Designing a minibinder against a Methylopila cysteine peptidase inhibitor

Our target is an inhibitor of cysteine peptidase from Methylopila, or possibly one domain of it. Here is its sequence: MRNAAVSGLLAVAMAVATTGGACATDRIGARAKGVALSEAEAGRTIRLPAGVTSTLRLKTNPSTGYGWEVAQARNLAVKRPFGTVRNSRTSPGLVGAPETALIAITPRVKGPASLRLVYKRPWEKTVDRTLDFAFVAE

We start from this 84-residue minibinder: MPSDPPFKIAIVEKNGKKYEVNVAYGEDNRAYAYVLDENRKPVMYLPLPAELVRKNRRRAIRRIRRFLRRKGLKPIKEYVEERV

Backbone model:
Amino acid sequence: MRNAAVSGLLAVAMAVATTGGACATDRIGARAKGVALSEAEAGRTIRLPAGVTSTLRLKTNPSTGYGWEVAQARNLAVKRPFGTVRNSRTSPGLVGAPETALIAITPRVKGPASLRLVYKRPWEKTVDRTLDFAFVAE
Amino acid sequence: MPSDPPFKIAIVEKNGKKYEVNVAYGEDNRAYAYVLDENRKPVMYLPLPAELVRKNRRRAIRRIRRFLRRKGLKPIKEYVEERV
């Protein structure tokens, strides 16, 4: 297949996370920063910087088999697999504690962008929740 | 990219009833072994690291077998190779 050799672009995204290092702290204020998002932003139009990664944090409970999946993404690069933050505390004798899914999104160009996420078990067709996000990349 | 398709790993039995044991992948870097009854309804599942299932399947299968034993589910057919 043609264009399969774009794996270098994925490595560049990893390098961006490491270049935020110690010596350039004063320049962070001059650059557009990604927006921290949650389910509270669903259903509203949110402004995002184009070409900059924003992080969407969603509650998830993978011990129940449920997880977030991308149903549709327009004008966004979505990093997969999603990151997760596990609670170090465990619930005694029951299903494990909720976790936070970290969904890194980057608008590709200026203009409208959108994301539809569904909360479901991967082996089932039934969707428990749907979240729709609308963005304007600037 | 979408997750890999689910695959079948075993048919198990308890009290004369047969169950199908499959694995599915989520987008959250997890896999799930899930158990279907004769009506193809999921009745139980075991979360696993997706990397374990992809890179050390023997170890993943040992975890699944231990889980099945704890539930009293005995294997009657096992699949060595995946089918899409």

The site on the target has two main parts. In one, a helical turn from Pro62 to Thr64, followed by Gly65, joins a loop carrying Arg121, Pro122, Trp123 and Glu124. In the other, strand residues Glu69, Val70 and Glu99 accompany a loop carrying Arg80, Pro81 and Phe82.

Nothing here is measured; every structure and every effect on binding is predicted. Each trial mutates the best binder so far, which we call the parent, and is judged against it.

We begin with Pro42 to Trp, in a binder loop. What this mutation does to predicted binding is strengthen it. Proline already rests against the target's Trp123 and Glu124. Tryptophan keeps both, reaches Arg121 and adds a hydrogen bond to Glu124, so its broad ring and hydrogen-bond donor probably make fuller use of this target loop. We carry Trp42 forward.

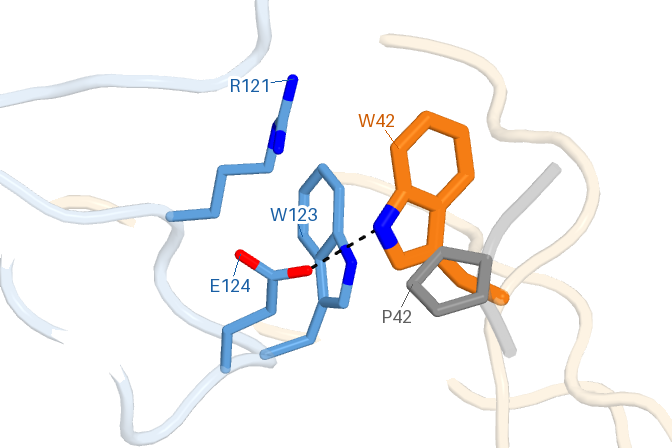
Pro42 to Trp beside target Arg121, Trp123 and Glu124, with the old side chain gray, the new one orange and the target's residues blue. Throughout, dashed lines are the polar contacts of just the one model drawn; the description keeps to bonds found in a majority of the models.

The second trial pairs Pro2 to Ser, in a loop, with Tyr45 to Phe, on the binder's fourth strand. By the calculations, the pair appears to boost binding greatly. Ser2 only grazes the target's Arg80, where proline had no steady contact. Phe45 gives up tyrosine's hydrogen bonds to the backbone of target Ser63 and Thr64, but packs against Ser63 as well as Thr64, Gly65 and Trp123. A plain ring may sit better here without a hydroxyl to accommodate, though we cannot separate the two mutations. Both join the parent.

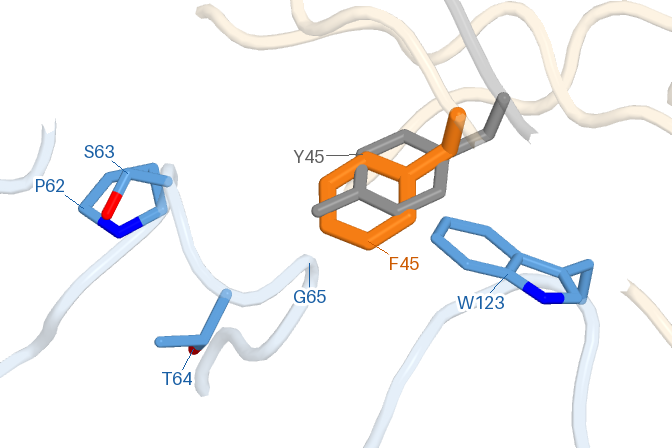
Tyr45 to Phe, with target Pro62 through Gly65 and Trp123.

Next is Tyr34 to Pro, on the third strand. Where this mutation is made, the binder's predicted affinity falls sharply. Tyrosine lies against the target's Trp123; with proline, the binder has no reliable placement. Proline removes the aromatic ring and a backbone hydrogen-bond donor, so both the contact and the strand may suffer.

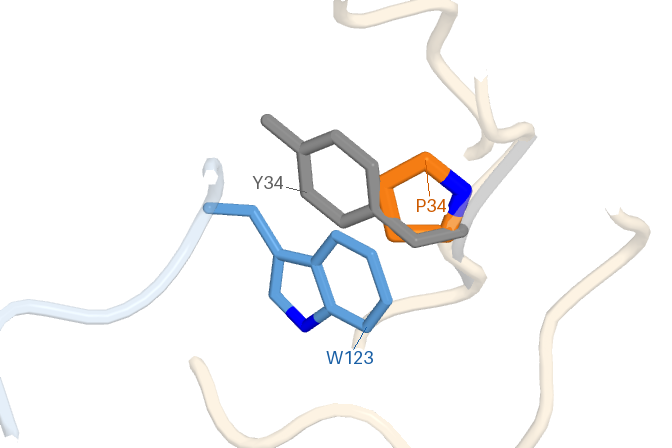
Tyr34 to Pro near target Trp123, with the variant laid onto the parent's pose.

Now take Ala24 to Asn, on the second strand, with Phe45 to Leu. What these do to modelled binding is weaken it severely. Alanine skims target Pro122 and Trp123, and asparagine settles against Trp123. Leucine keeps target Thr64 and Trp123 but loses Ser63 and Gly65. Elsewhere, binder Tyr32 loses its hydrogen bond to the backbone of target Pro62, and binder Trp42 stops packing against Glu124. Leucine may cover this patch too poorly, but Asn24 could share the blame.

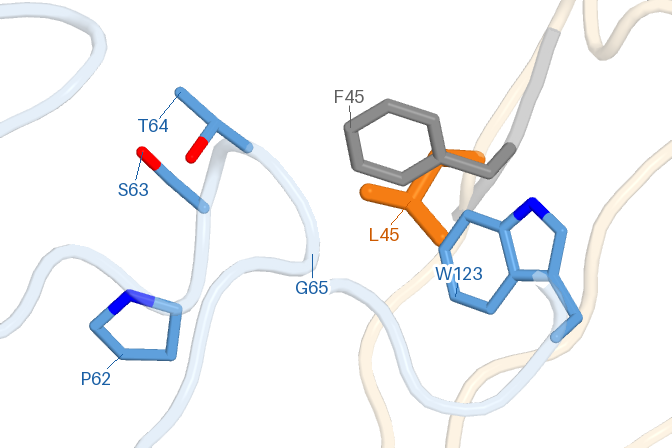
Phe45 to Leu, with target Pro62 through Gly65 and Trp123.

We move to a binder loop for Glu27 to Ile. In the predictions, this appears to compromise binding badly. Glutamate makes a salt bridge with target Arg80, a hydrogen bond to the backbone of Val70 and a backbone-to-backbone bond with Phe82. Isoleucine still touches target Glu69, Arg80 and Phe82, but all those polar links go, as does binder Tyr32's bond to Pro62. They seem to outweigh the cost of placing a negative charge near Glu69.

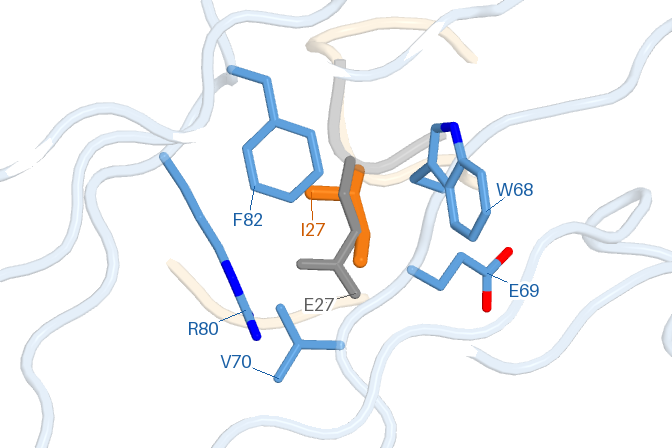
Glu27 to Ile among target Glu69, Val70, Arg80 and Phe82.

The sixth trial combines Asn29 to Gly, in a loop, with Tyr79 to Val, on the fifth strand. With these in place, computed affinity climbs. Glycine merely brushes the target's Pro81, which asparagine leaned on, and binder position 79 has no steady target contact before or after. Binder Tyr32 also loses its bond to Pro62. The contacts do not explain this gain. Both mutations go forward.

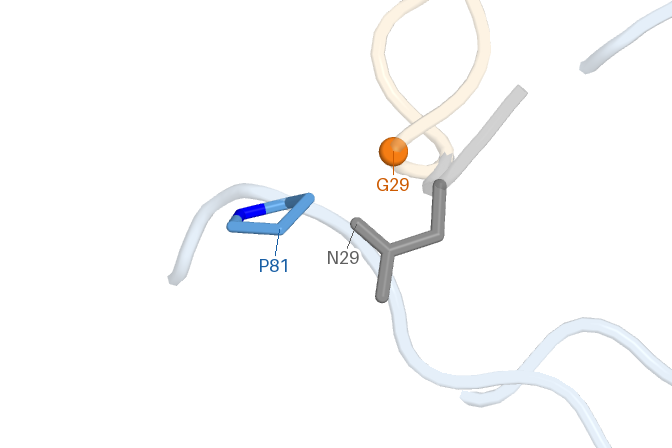
Asn29 to Gly beside target Pro81.

Then comes Trp42 to Pro, restoring the starting residue. Its predicted effect is to weaken binding greatly. Proline holds only the target's Trp123, giving up Arg121 and Glu124, hydrogen bond included. That supports our reading of the first trial, and Trp42 stays.

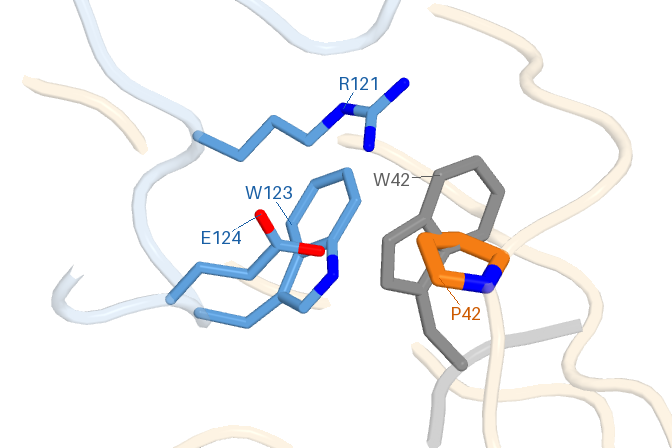
Trp42 to Pro, with target Arg121, Trp123 and Glu124.

Consider Tyr25 to Phe with Tyr32 to Val, on the second and third strands. As modelled, the pair appears to compromise binding. Either ring at binder position 25 hardly reaches target Pro122. Tyr32, however, spans the target's Gly65, Pro122 and Trp123, while valine meets Trp123 alone. That shorter reach is a likely cause, although this trial does not isolate it.

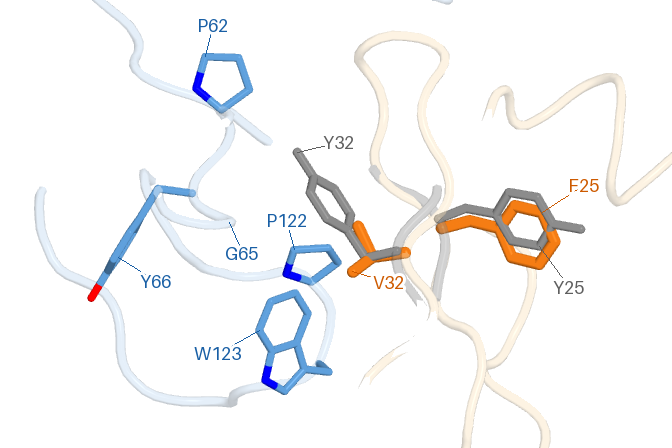
Tyr32 to Val and Tyr25 to Phe, with target Pro62, Gly65, Pro122 and Trp123.

The ninth trial makes Ser2 to Pro and Phe45 to Pro. Where both are made, expected affinity drops. Neither residue at binder position 2 holds a steady contact. Pro45 keeps target Thr64 and Gly65 but loses Ser63 and Trp123, while binder Tyr32 picks up Pro62. The missing ring plausibly costs more than that new contact returns.

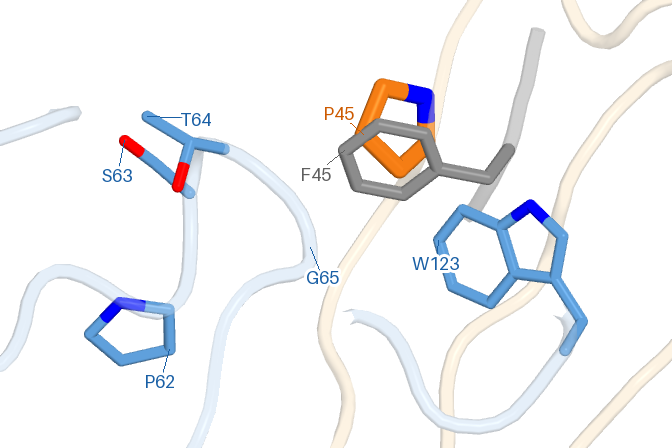
Phe45 to Pro, with target Pro62 through Gly65 and Trp123.

What about Phe45 to Trp, on its own? What this does to computed binding is weaken it a great deal. The larger ring retains target Thr64 and Trp123 but loses Ser63 and Gly65, just as leucine does. This suggests that the patch rewards phenylalanine's particular shape more than sheer hydrophobic bulk.

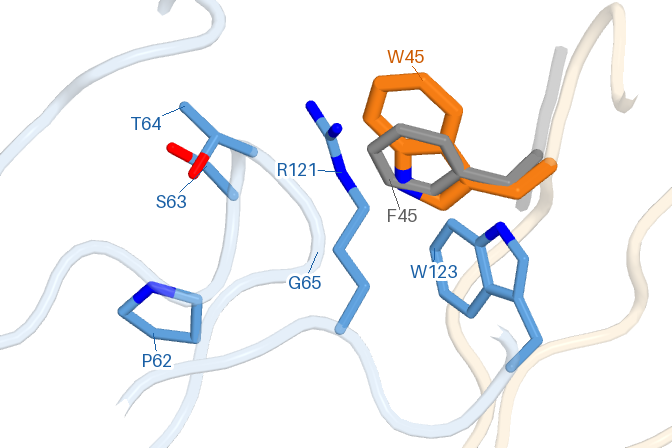
Phe45 to Trp, with target Pro62 through Gly65, Arg121 and Trp123.

Back on the third strand, we have Tyr34 to Trp. By the calculations, this appears to impair binding. Both rings lie against the target's Trp123, so the contacts offer no clear reason. Perhaps the larger ring fits the space less comfortably.

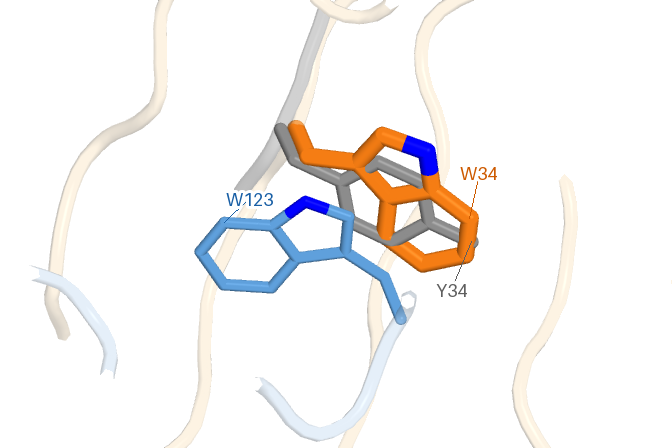
Tyr34 to Trp beside target Trp123.

At the same position comes Tyr34 to Arg. With this mutation, predicted affinity falls steeply. The parent's tyrosine sits against target Trp123, whereas the variant yields no dependable bound arrangement. Arginine can stack on tryptophan in other settings, but here a flexible, charged chain seems a poor substitute for the ring.

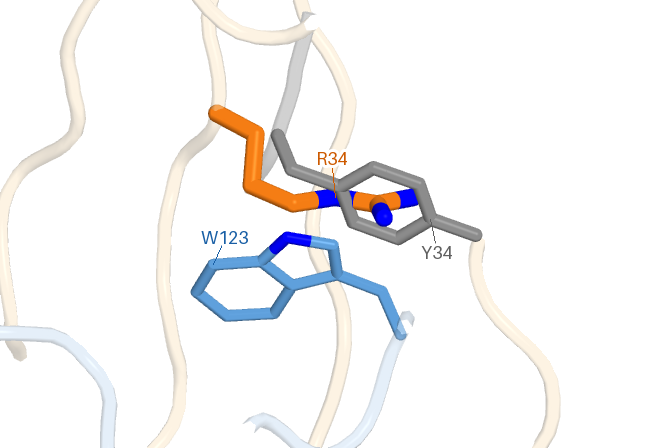
Tyr34 to Arg near target Trp123.

The thirteenth trial brings two loop mutations, Met1 to Tyr and Asp28 to Phe. Their modelled effect is to weaken binding. Tyr1 lies against target Arg80 and Pro81, where methionine just brushed Arg80. Phe28 trades glancing contacts with target Pro62, Pro81 and Phe82 for packing against Gly67, Trp68, Phe82, Thr84 and Ala101. Binder Ser2 gains contact with target Glu69, and binder Glu27 no longer has that like charge close by. But binder Arg30 loses its salt bridge to Glu99, and binder Tyr32 loses Gly65. The added packing may come at the price of more valuable interactions.

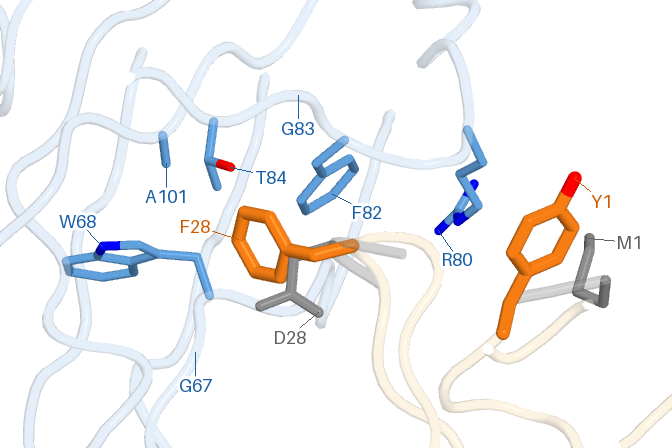
Asp28 to Phe and Met1 to Tyr, with target Gly67, Trp68, Arg80, Phe82, Thr84 and Ala101.

Now we have Tyr34 to Leu together with Trp42 to Pro. In the predictions, these appear to compromise binding severely. Both parent rings touch the target's Trp123, and Trp42 also engages Arg121 and Glu124; without them, the binder cannot be placed with confidence. Pro42 is already very costly alone, so leucine's share is unknown.

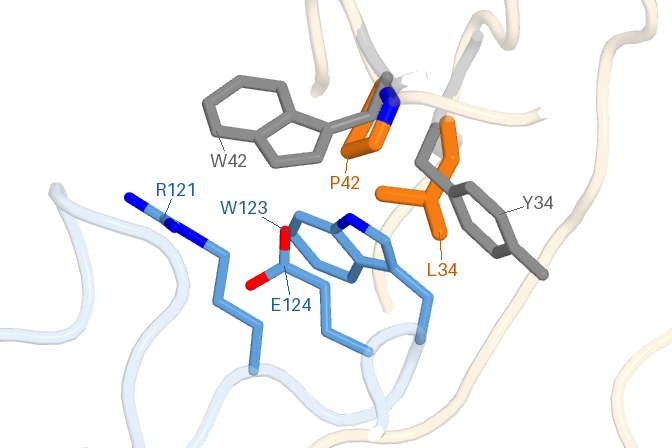
Trp42 to Pro and Tyr34 to Leu, overlaid on the parent's pose, with target Arg121, Trp123 and Glu124.

Next are Asp28 to Lys and Tyr32 to Asn. Where this pair is introduced, computed affinity plunges. In the parent, Asp28 touches the target only lightly, while Tyr32 bridges target Gly65, Pro122 and Trp123. The variant has no trustworthy position from which to read contacts. Losing the ring would fit the valine result, but the charge reversal may matter too.

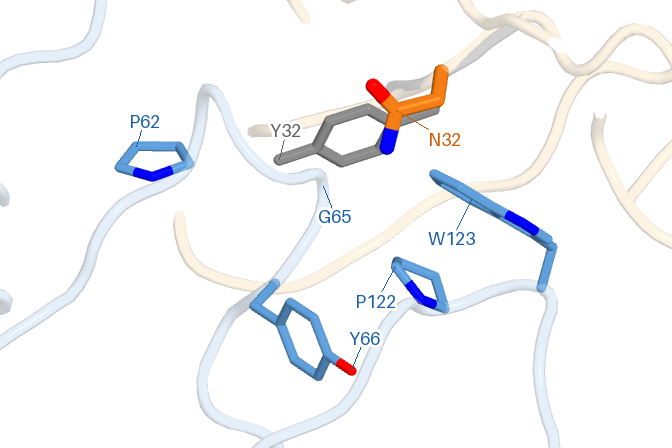
Tyr32 to Asn, overlaid on the parent's pose, with target Pro62, Gly65, Pro122 and Trp123.

The sixteenth trial pairs Ser2 to Asn with Tyr34 to Asp. What they do to predicted binding is weaken it drastically. Again, no convincing complex emerges. Since Ser2 has no steady target contact, suspicion falls on replacing the ring beside target Trp123 with a short, charged side chain, though the two changes remain entangled.

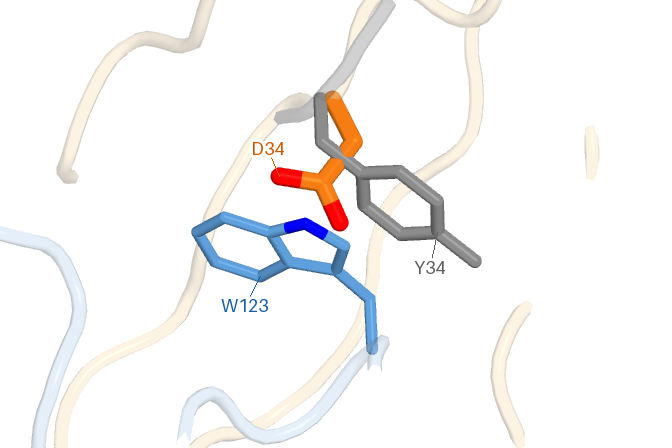
Tyr34 to Asp, overlaid on the parent's pose, near target Trp123.

The best design, then, comes from the sixth trial. It carries Pro2 to Ser, Asn29 to Gly, Pro42 to Trp, Tyr45 to Phe and Tyr79 to Val. It is predicted to bind far better than the start, and its interface is modelled with confidence. Here is its sequence: MSSDPPFKIAIVEKNGKKYEVNVAYGEDGRAYAYVLDENRKWVMFLPLPAELVRKNRRRAIRRIRRFLRRKGLKPIKEVVEERV

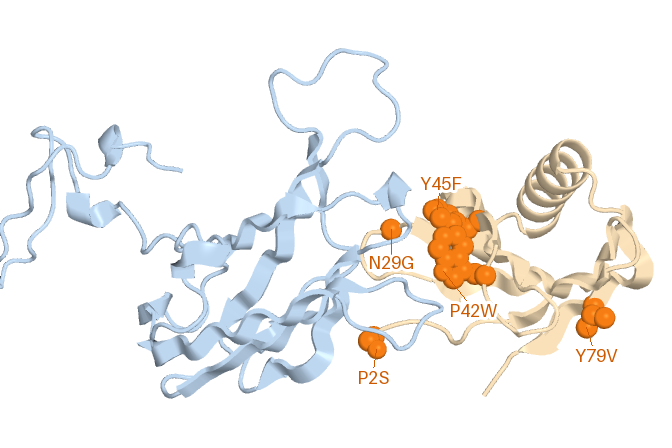
The whole final complex, with the target pale blue, the binder pale orange and the side chains that differ from the start as orange spheres.

So what does this target want? The predictions favor aromatic side chains gathered around its Trp123, with the binder's small Ala24 alongside. On the binder, that means tryptophan at 42 to reach target Arg121 and Glu124, phenylalanine at 45 to cover Ser63 through Gly65, tyrosine at 32 to bridge Gly65 and Pro122, and tyrosine at 34 against Trp123 itself. They also favor complementary charges: binder Glu27, with its hydrogen bonds, opposite target Arg80, and probably binder Arg30 opposite Glu99, though that arginine is never mutated.

The predictions argue against swapping those rings for small or charged side chains or proline, enlarging binder positions 34 or 45 to tryptophan, making position 27 hydrophobic, and adding loop bulk at the expense of an existing salt bridge.